Reading an Antibody Interface Change by Change: A Design Walk on a Streptomyces Protein

The target is a hypothetical protein from Streptomyces, and the stretch used here may be only one of its domains: MSLNGPAIRATVFLSEGDTWQGRPLHDEIIRRARQRGLAGATLSRGTEGFGRPSALHTDRLLSFSDDLPLVITIIDVEDRLRSFLAGAEHLLADCLVVLDEVHAFRIAGDGDG
The binder is an antibody Fv, a heavy chain (HC) paired with a light chain (LC), and it starts as: VH: QVQLVQSGAEVKKPGASVKVSCKASGYNFTSYAMHWVRQAPGQGLEYMGWISRKSRGTNYAQKFQGRVTMTRDTSISTVYMEVRRLRSDDTAVYYCATLNDEFDVWGQGTLVTVSS VL: DIVMTQSPSSLSASVGDRVTITCRASQNVDVELHWYQHEPGKAPKLLIYASDNLKGGVTSRFSGSGSGTDFTLTISTLQPEDFATYYCLQDYESPFTFGGGTKVDIK

The two are predicted to dock like this:
């Protein structure tokens, strides 16, 4: 069913060059989210960033990554999202994953209900 | 000459622990996760779990949760798999493997025998 | 855990026979189903990955098909070196799981 009410947002941090079985990891994560029927998953491409190990972030030139940073945002009800994350641990093991509680709803047709 | 070389056969008593090593050579150790699979005599292959390629993330099949620990020492390109509180039905050949479509590499296997 | 059910558990066949082995998943695994050959005394060997892709260096007598929950491995013309046990493996969801195996014996 469509999301309406309490949900969880997972924010997955990875790099463009990360792979699973020789394929881009970001494509695999999104494909799996779609196959599981999750309510939504969005890939965002960053222009600059850093992660482990820590580095001073003062200019765009101080990036540690050889590849551009990527962020995948996944949203669904808690049970479905946590089940997805558990089943996909092999894809996510080397990613930072941040969870937020959110309230989600869809604006119906031409009008608010 | 890509290979995974495992430690030698072990004979253990029930209740003891065993730690099997798996040393990688000929490829970039942090490019692939390491998986462990075992086969008891007369039985099929049984998946045990994995350790991530860079972090210390692990996942164990339910049967082994709480008894198995996998660790990694990147400085010597080696993964360790430890089974605690051994029982006679833990007698098996234990394999490390990459389980990767493009890069299928298995260790030679380590026989662990648990007998009183 | 996803249960992988192989059929048959064993079979007897002659050199030259066509052999078909099936694997059924308890839930959708898309195409993330792989076939391994295991000869006694050796490590397992990947034959087919992602349902229907022949691993490099593996003879074209092997082929695979299927998606979702139903998968097959076919050996078109059985050779003496093909008498072994065959396993399917799903890596769609952690923990990964093997099928129970299909032992192919000489008739």
């Amino acid at each position: 069913m469509s999301l309406n009410g309490p949900a969880i947002r997972a924010t997955v941090f990875l790099s463009e060059g990360d792979t699973w079985q020789g394929r881009p990891l970001h494509d695999e994560i999104i494909r799996r989210a779609r196959q599981r029927g999750l309510a939504g998953a969005t890939l965002s491409r960053g222009t600059e960033g850093f992660g482990r190990p820590s580095a001073l972030h003062t200019d765009r030139l101080l990036s540690f990554s050889d590849d551009l940073p990527l962020v995948i945002t996944i949203i669904d009800v808690e049970d479905r999202l946590r089940s997805f994350l558990a089943g996909a641990e092999h894809l996510l093991a080397d990613c930072l994953v941040v969870l937020d509680e959110v309230h989600a709803f869809r604006i119906a047709g031409d009008g608010d209900g | 000459q890509v290979q995974l070389v495992q430690s030698g056969a072990e004979v253990k008593k029930p209740g003891a622990s065993v730690k099997v090593s798996c040393k990688a050579s000929g490829y970039n150790f942090t490019s692939y996760a390491m998986h462990w699979v075992r086969q008891a005599p007369g039985q099929g292959l049984e998946y045990m779990g994995w350790i991530s390629r860079k972090s210390r993330g692990t996942n164990y099949a339910q049967k082994f949760q709480g008894r198995v620990t996998m660790t990694r020492d990147t400085s010597i390109s080696t993964v360790y798999m430890e089974v605690r509180r051994l029982r006679s039905d833990d007698t098996a050949v234990y394999y490390c493997a990459t389980l990767n479509d493009e890069f299928d590499v298995w260790g030679q296997g380590t026989l662990v025998t648990v007998s009183s | 855990d996803i249960v992988m059910t192989q059929s048959p558990s064993s079979l007897s066949a002659s050199v030259g026979d066509r052999v078909t082995i099936t694997c059924r998943a308890s839930q959708n695994v898309d195409v993330e189903l792989h076939w391994y050959q295991h000869e006694p005394g050796k490590a397992p060997k990947l034959l087919i990955y992602a349902s229907d892709n022949l691993k490099g260096g593996v003879t074209s007598r092997f082929s695979g098909s299927g998606s979702g929950t139903d998968f097959t491995l076919t050996i078109s013309t059985l050779q003496p070196e093909d008498f072994a046990t065959y396993y399917c493996l799903q890596d769609y969801e952690s923990p990964f799981t093997f099928g129970g195996g299909t032992k192919v014996d000489i008739k």

Residues are numbered sequentially along each chain. Everything said here about structure or binding comes from computational prediction, and nothing has been measured in a laboratory.

The site on the target combines two helical stretches with nearby loops. One helix carries E28, R31, R32, Q35 and R36, so it is rich in positive charge. The other runs through A86, G87, A88, E89, H90 and A93, with the acidic D94 just beyond. W20, Q21 and R23 come from a loop, as do P53 and S54. In the starting model, CDR-H2 of the HC lies over E89, A93 and D94, and CDR-H3 meets Q21. The LC brings acidic residues to the arginines, while its F96 rests on W20 and H90. Each design below is compared with the baseline, meaning the best design so far.

The first design makes one change, HC D101H, in CDR-H3. D101 packs on the target's Q21 and hydrogen-bonds to it through its own backbone. HC D101H, standing against the baseline: predicted to match it. H101 keeps both contacts and adds a side-chain hydrogen bond to the backbone of Q21, while HC K54 loses its backbone bond to the target's D94. The gain and the loss may roughly cancel. The baseline stays as it was.

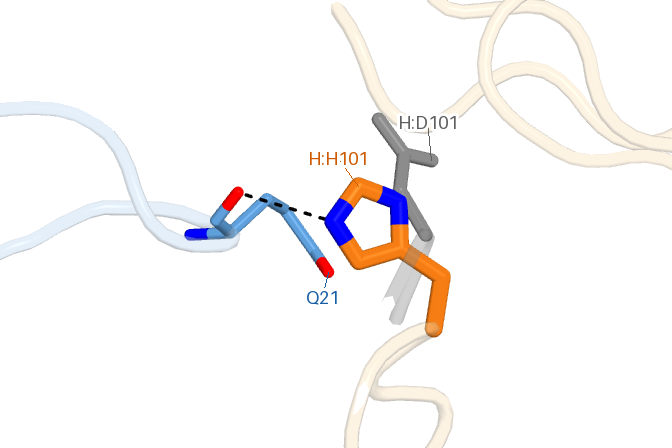
HC D101H beside the target's Q21, with the old side chain in gray, the new one in orange and the target in blue. In every panel, a dashed line is a polar contact in that particular model; the discussion ignores those that don't recur across predictions.

The next design combines HC N100I + LC E93W + LC F96M. In the baseline, N100 hydrogen-bonds to Q21, E93 forms a salt bridge with R36 and packs on G87, and F96 packs on W20 and H90. Together, the three changes seem to diminish predicted affinity by a wide margin. The model no longer places the binder reliably, so there are no new contacts to read. The set removes a polar partner, a negative charge and an aromatic ring at once, and the result cannot be pinned on any one of them. The baseline is kept.

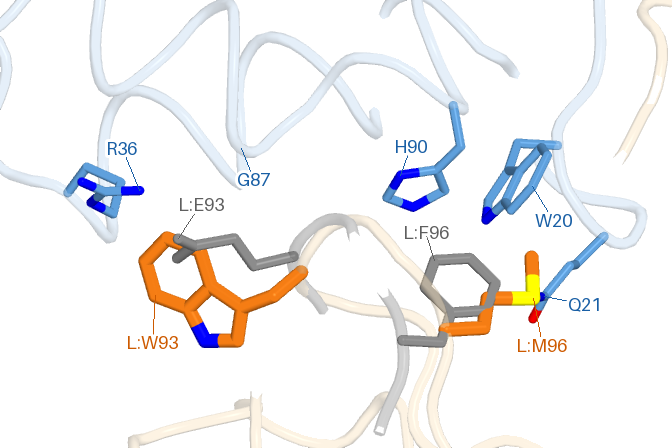
LC E93W and LC F96M, with the target's W20, Q21, R36, G87 and H90.

Now HC S55D, in CDR-H2. S55 hydrogen-bonds to the target's D94 through both side chain and backbone, and its side chain also reaches the backbone of A93. What the HC S55D variant is predicted to do to binding, relative to the baseline, is reduce it greatly. Again no trustworthy arrangement emerges. A likely reason is repulsion, since the change sets a second acid next to D94. The baseline does not move.

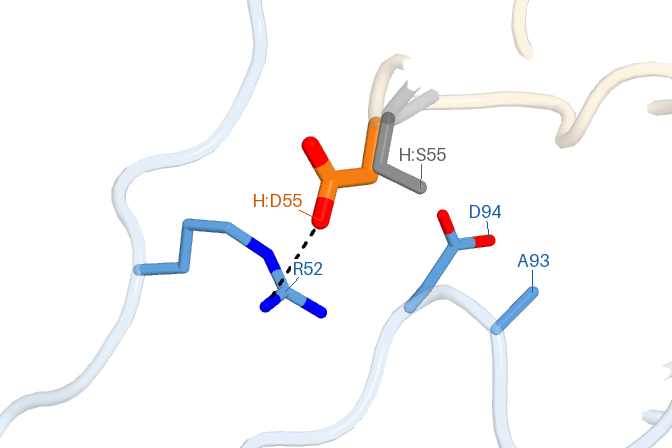
HC S55D, with the target's R52, A93 and D94.

The following design changes HC A33M, in CDR-H1. A33 is small and makes no lasting contact with the target. HC A33M, standing against the baseline: predicted to outperform it. M33 now packs on W20 and H90, and HC R56 packs on D94, although S55 gives up its hydrogen bonds to A93 and D94. The longer, greasy side chain probably fills space beside the aromatic W20. HC M33 joins the baseline.

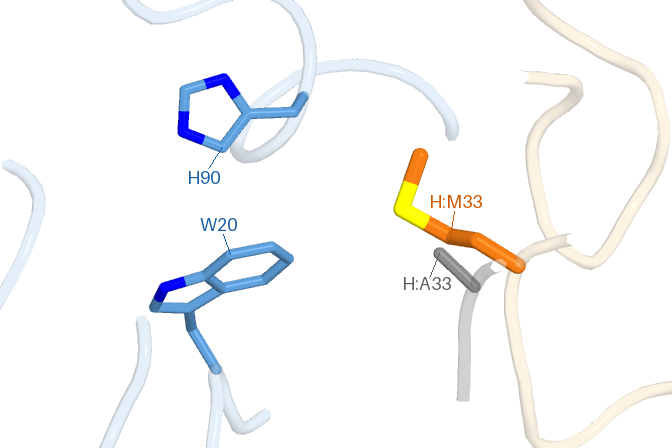
HC A33M, with the target's W20 and H90.

On that baseline comes LC Y92R, in CDR-L3. Y92 packs on R32, hydrogen-bonds to Q35, and uses its backbone to bond R32 and H90. LC Y92R seems to diminish affinity in the prediction. R92 now lies against R36, positive beside positive, and LC D30 loses its salt bridge with R31, though LC E32 gains one with R32. Adding positive charge to an arginine-rich surface is the probable cost. The baseline keeps Y92.

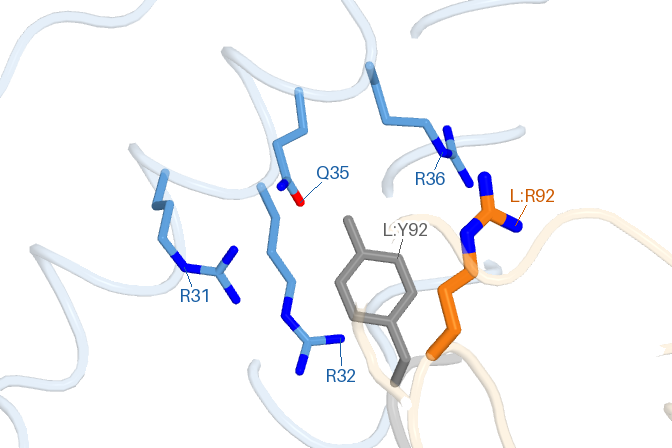
LC Y92R, with the target's R31, R32, Q35 and R36.

HC D101H returns, this time with M33 in place. D101 still packs on Q21 and bonds to it through its backbone. What the HC D101H variant is predicted to do to binding, relative to the baseline, is improve it. H101 repeats the two contacts of D101, and HC N100 loses its hydrogen bond to Q21. These contacts do not explain the gain. HC H101 enters the baseline.

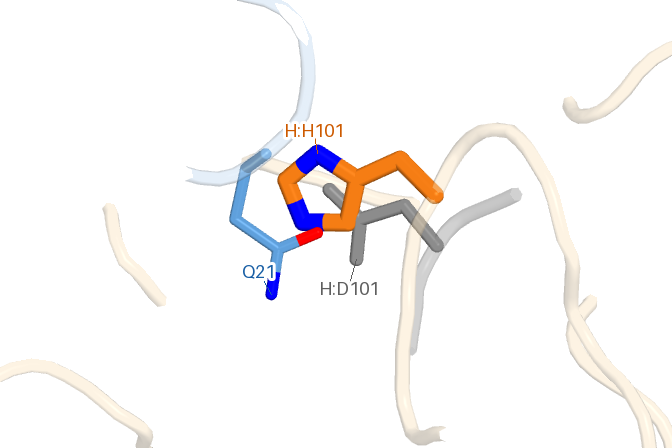
HC D101H on the M33 background, with the target's Q21.

The next design joins HC K54H + HC N100G + HC H101L. K54 packs on D94 and bonds to it through its backbone, N100 only grazes Q21, and H101 has the contacts just described. HC K54H + HC N100G + HC H101L, standing against the baseline: predicted to underperform it by far. H54 keeps both of K54's contacts, and G100 still grazes Q21. L101 packs on Q21 but loses the backbone bond, and on the LC, D30 lets go of R31 and Q35. Glycine may loosen the loop, but the three changes are not separated. The baseline holds.

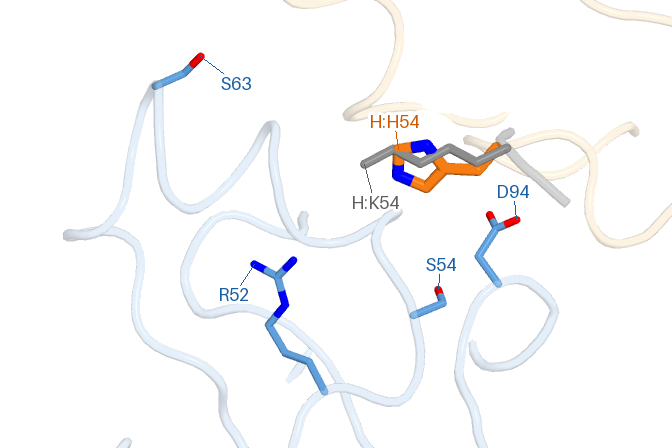
HC K54H, with the target's R52, S54, S63 and D94.

HC N59K follows, in CDR-H2, where N59 hydrogen-bonds to the target's E89. HC N59K seems to leave predicted affinity about intact. K59 packs on E89 and forms a salt bridge with it, and N100 regains its bond to Q21. Lysine suits an acidic partner, but asparagine evidently serves about as well in the model. The baseline keeps N59.

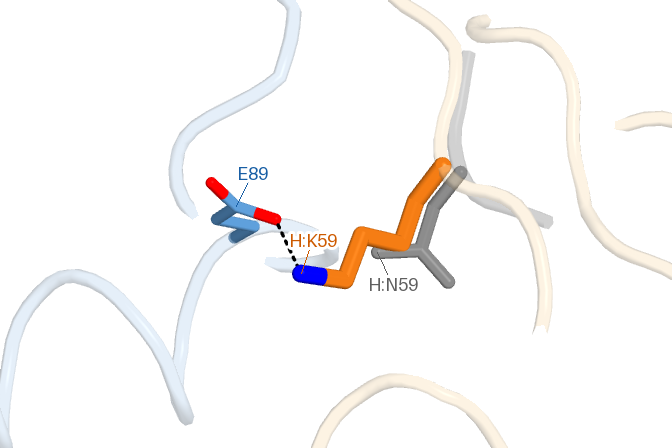
HC N59K, with the target's E89.

LC D91R comes next, in CDR-L3. D91 hydrogen-bonds to Q21 and uses its backbone to bond H90. What the LC D91R variant is predicted to do to binding, relative to the baseline, is reduce it. R91 makes only glancing contact with W20, Q21, R32 and H90. HC L99 and H101 lose their backbone bonds to Q21, and LC E32 loses its salt bridge with R31. A bulky positive residue near the target's arginines is probably unwelcome. D91 remains in the baseline.

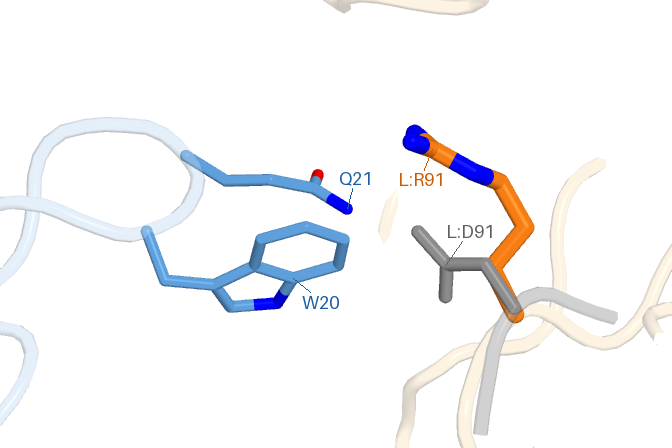
LC D91R, with the target's W20 and Q21.

Then LC F96Q, also in CDR-L3, where F96 packs on W20 and H90. LC F96Q, standing against the baseline: predicted to underperform it by far. Q96 merely brushes H90, and neighboring Y92 loses its packing on R32 and its bonds to Q35 and H90. A flexible polar chain probably cannot replace an aromatic ring against W20. The baseline keeps F96.

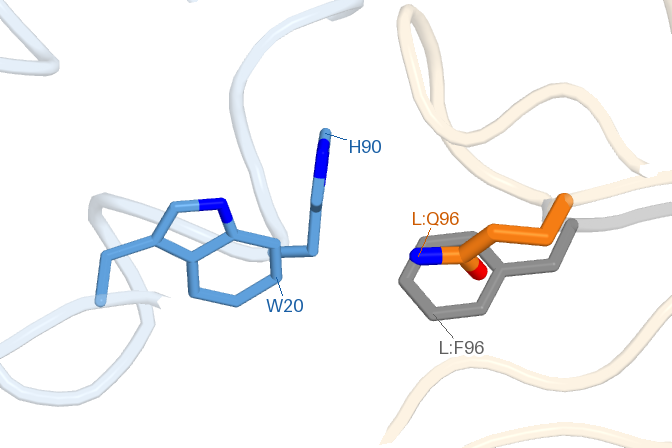
LC F96Q, with the target's W20 and H90.

A triple design makes HC S52T + LC E32Y + LC F96L. S52 packs on A93 and hydrogen-bonds to D94, E32 forms a salt bridge with R31 while sitting near the like-charged E28, and F96 packs on W20 and H90. Together, these changes seem to diminish affinity in the prediction. T52 keeps A93 but not D94. Y32 packs on R31 and R32 and hydrogen-bonds to E28 and R31. L96 holds H90 but not W20. Lost charge pairing and lost aromatic packing may both matter, and this design cannot divide the blame. The baseline is unchanged.

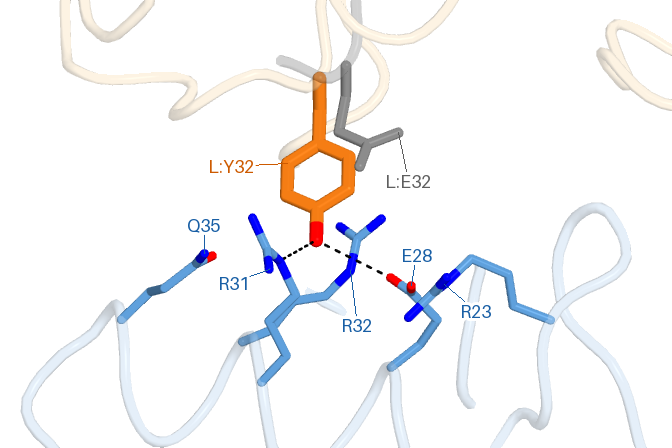
LC E32Y, with the target's R23, E28, R31, R32 and Q35.

Position 96 is tried again, alone, with LC F96N. The ring being replaced still packs on W20 and H90. What the LC F96N variant is predicted to do to binding, relative to the baseline, is reduce it. N96 has no lasting contact with the target, though HC R56 gains a backbone bond to D94. A short polar side chain likely leaves the aromatic contact empty. F96 stays.

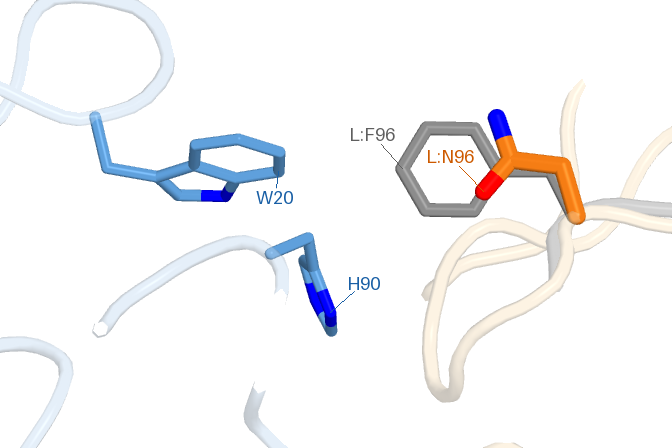
LC F96N, with the target's W20 and H90.

The next design combines HC R53K + HC S55L + LC S94D. R53 forms a salt bridge and a backbone bond with the target's D94, S55 now only grazes D94, and LC S94 pairs backbone to backbone with G87 and hydrogen-bonds to H90. HC R53K + HC S55L + LC S94D, standing against the baseline: predicted to outperform it. K53 keeps only the backbone bond. L55 packs on the target's D94 and bonds to it through its backbone. LC D94 keeps the contacts of S94, packs on G87 and H90, and adds side-chain bonds to the backbones of E89 and H90. Those added contacts may help, but the gain belongs to the set. All three changes join the baseline.

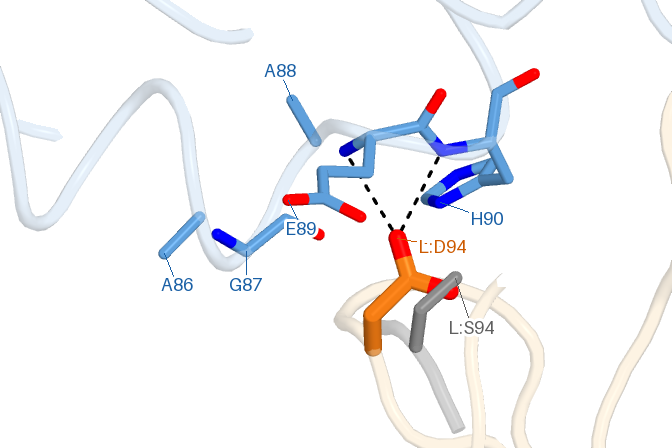
LC S94D, with the target's A86, G87, A88, E89 and H90.

Now a set away from the main contacts: HC F29V + HC R56G + LC K55A. None of the three original residues touches the target steadily. Together, the changes seem to diminish predicted affinity by a wide margin. The model loses a dependable placement for the binder. The contacts do not explain why. The baseline stays.

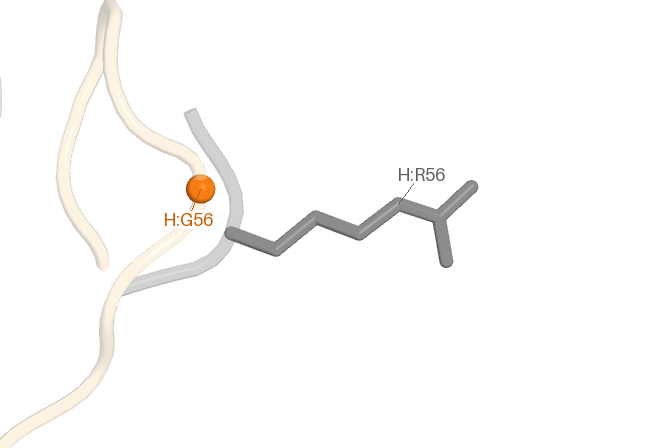
HC R56G, with the variant laid onto the earlier design's pose and no target residue close enough to be drawn.

Another LC triple makes LC E32N + LC Y92D + LC F96I. E32 forms salt bridges with R23 and R31, Y92 packs on R32 and bonds to R32 and Q35, and F96 packs on W20 and H90. What this variant is predicted to do to binding, relative to the baseline, is reduce it greatly. N32 hydrogen-bonds to R23 and E28. D92 gains salt bridges with R31 and R36 but sits near the like-charged E28. I96 scarcely meets H90, and HC M33 loses W20. The new salt bridges evidently do not make up for the other losses, though no single change can be blamed. The baseline is retained.

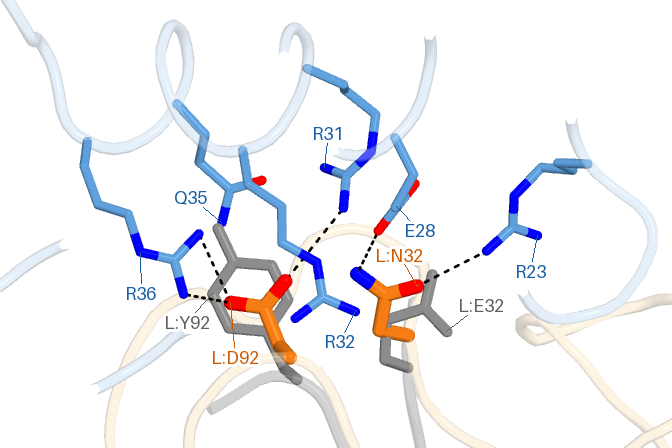
LC E32N and LC Y92D, with the target's R23, E28, R31, R32, Q35 and R36.

LC E32D tests a shorter acid in CDR-L1, where E32 pairs with R23 and R31 and sits near E28. LC E32D, standing against the baseline: predicted to match it. D32 forms salt bridges with R23 and R32, and LC D91 gains a hydrogen bond to Q21. The likely reason is that either acid can serve this cluster of arginines. The baseline keeps E32.

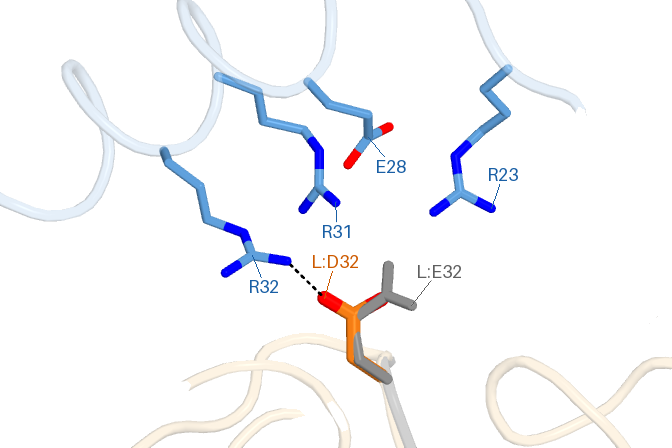
LC E32D, with the target's R23, E28, R31 and R32.

The best design overall is therefore the baseline carrying HC A33M, HC R53K, HC S55L, HC D101H and LC S94D, and it is predicted to be far better than the start: VH: QVQLVQSGAEVKKPGASVKVSCKASGYNFTSYMMHWVRQAPGQGLEYMGWISKKLRGTNYAQKFQGRVTMTRDTSISTVYMEVRRLRSDDTAVYYCATLNHEFDVWGQGTLVTVSS VL: DIVMTQSPSSLSASVGDRVTITCRASQNVDVELHWYQHEPGKAPKLLIYASDNLKGGVTSRFSGSGSGTDFTLTISTLQPEDFATYYCLQDYEDPFTFGGGTKVDIK

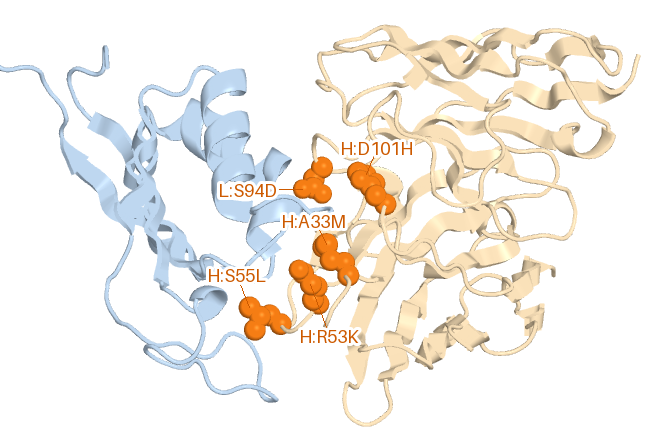
The whole final complex, with the target in pale blue, the binder in pale orange and the side chains that differ from the start as orange spheres.

What does this target want from a binder? Around W20 and H90, the predictions favor an aromatic ring at LC 96. Glutamine and asparagine each fail there alone, and leucine, methionine and isoleucine appear only in sets that lose. Methionine at HC 33 adds useful greasy contact with W20.

Facing the arginines, they favor acids at LC 32, where glutamate and aspartate rank about level, and tyrosine at LC 92. Arginine at LC 91 or LC 92 is best avoided. LC E93 pairs with R36, and its only replacement, tryptophan, sits in a losing set.

Near the target's D94, an added acid at HC 55 is predicted to be very costly. Leucine there belongs to a winning set with HC K53 and LC D94, so its own share is unknown. At HC 59, beside E89, asparagine and lysine both serve.

Against Q21, histidine at HC 101 ranks level with aspartate in one background and better in another, so its benefit seems to depend on context. Finally, residues without direct contacts are not automatically free to change, as the unexplained loss with HC F29V + HC R56G + LC K55A suggests.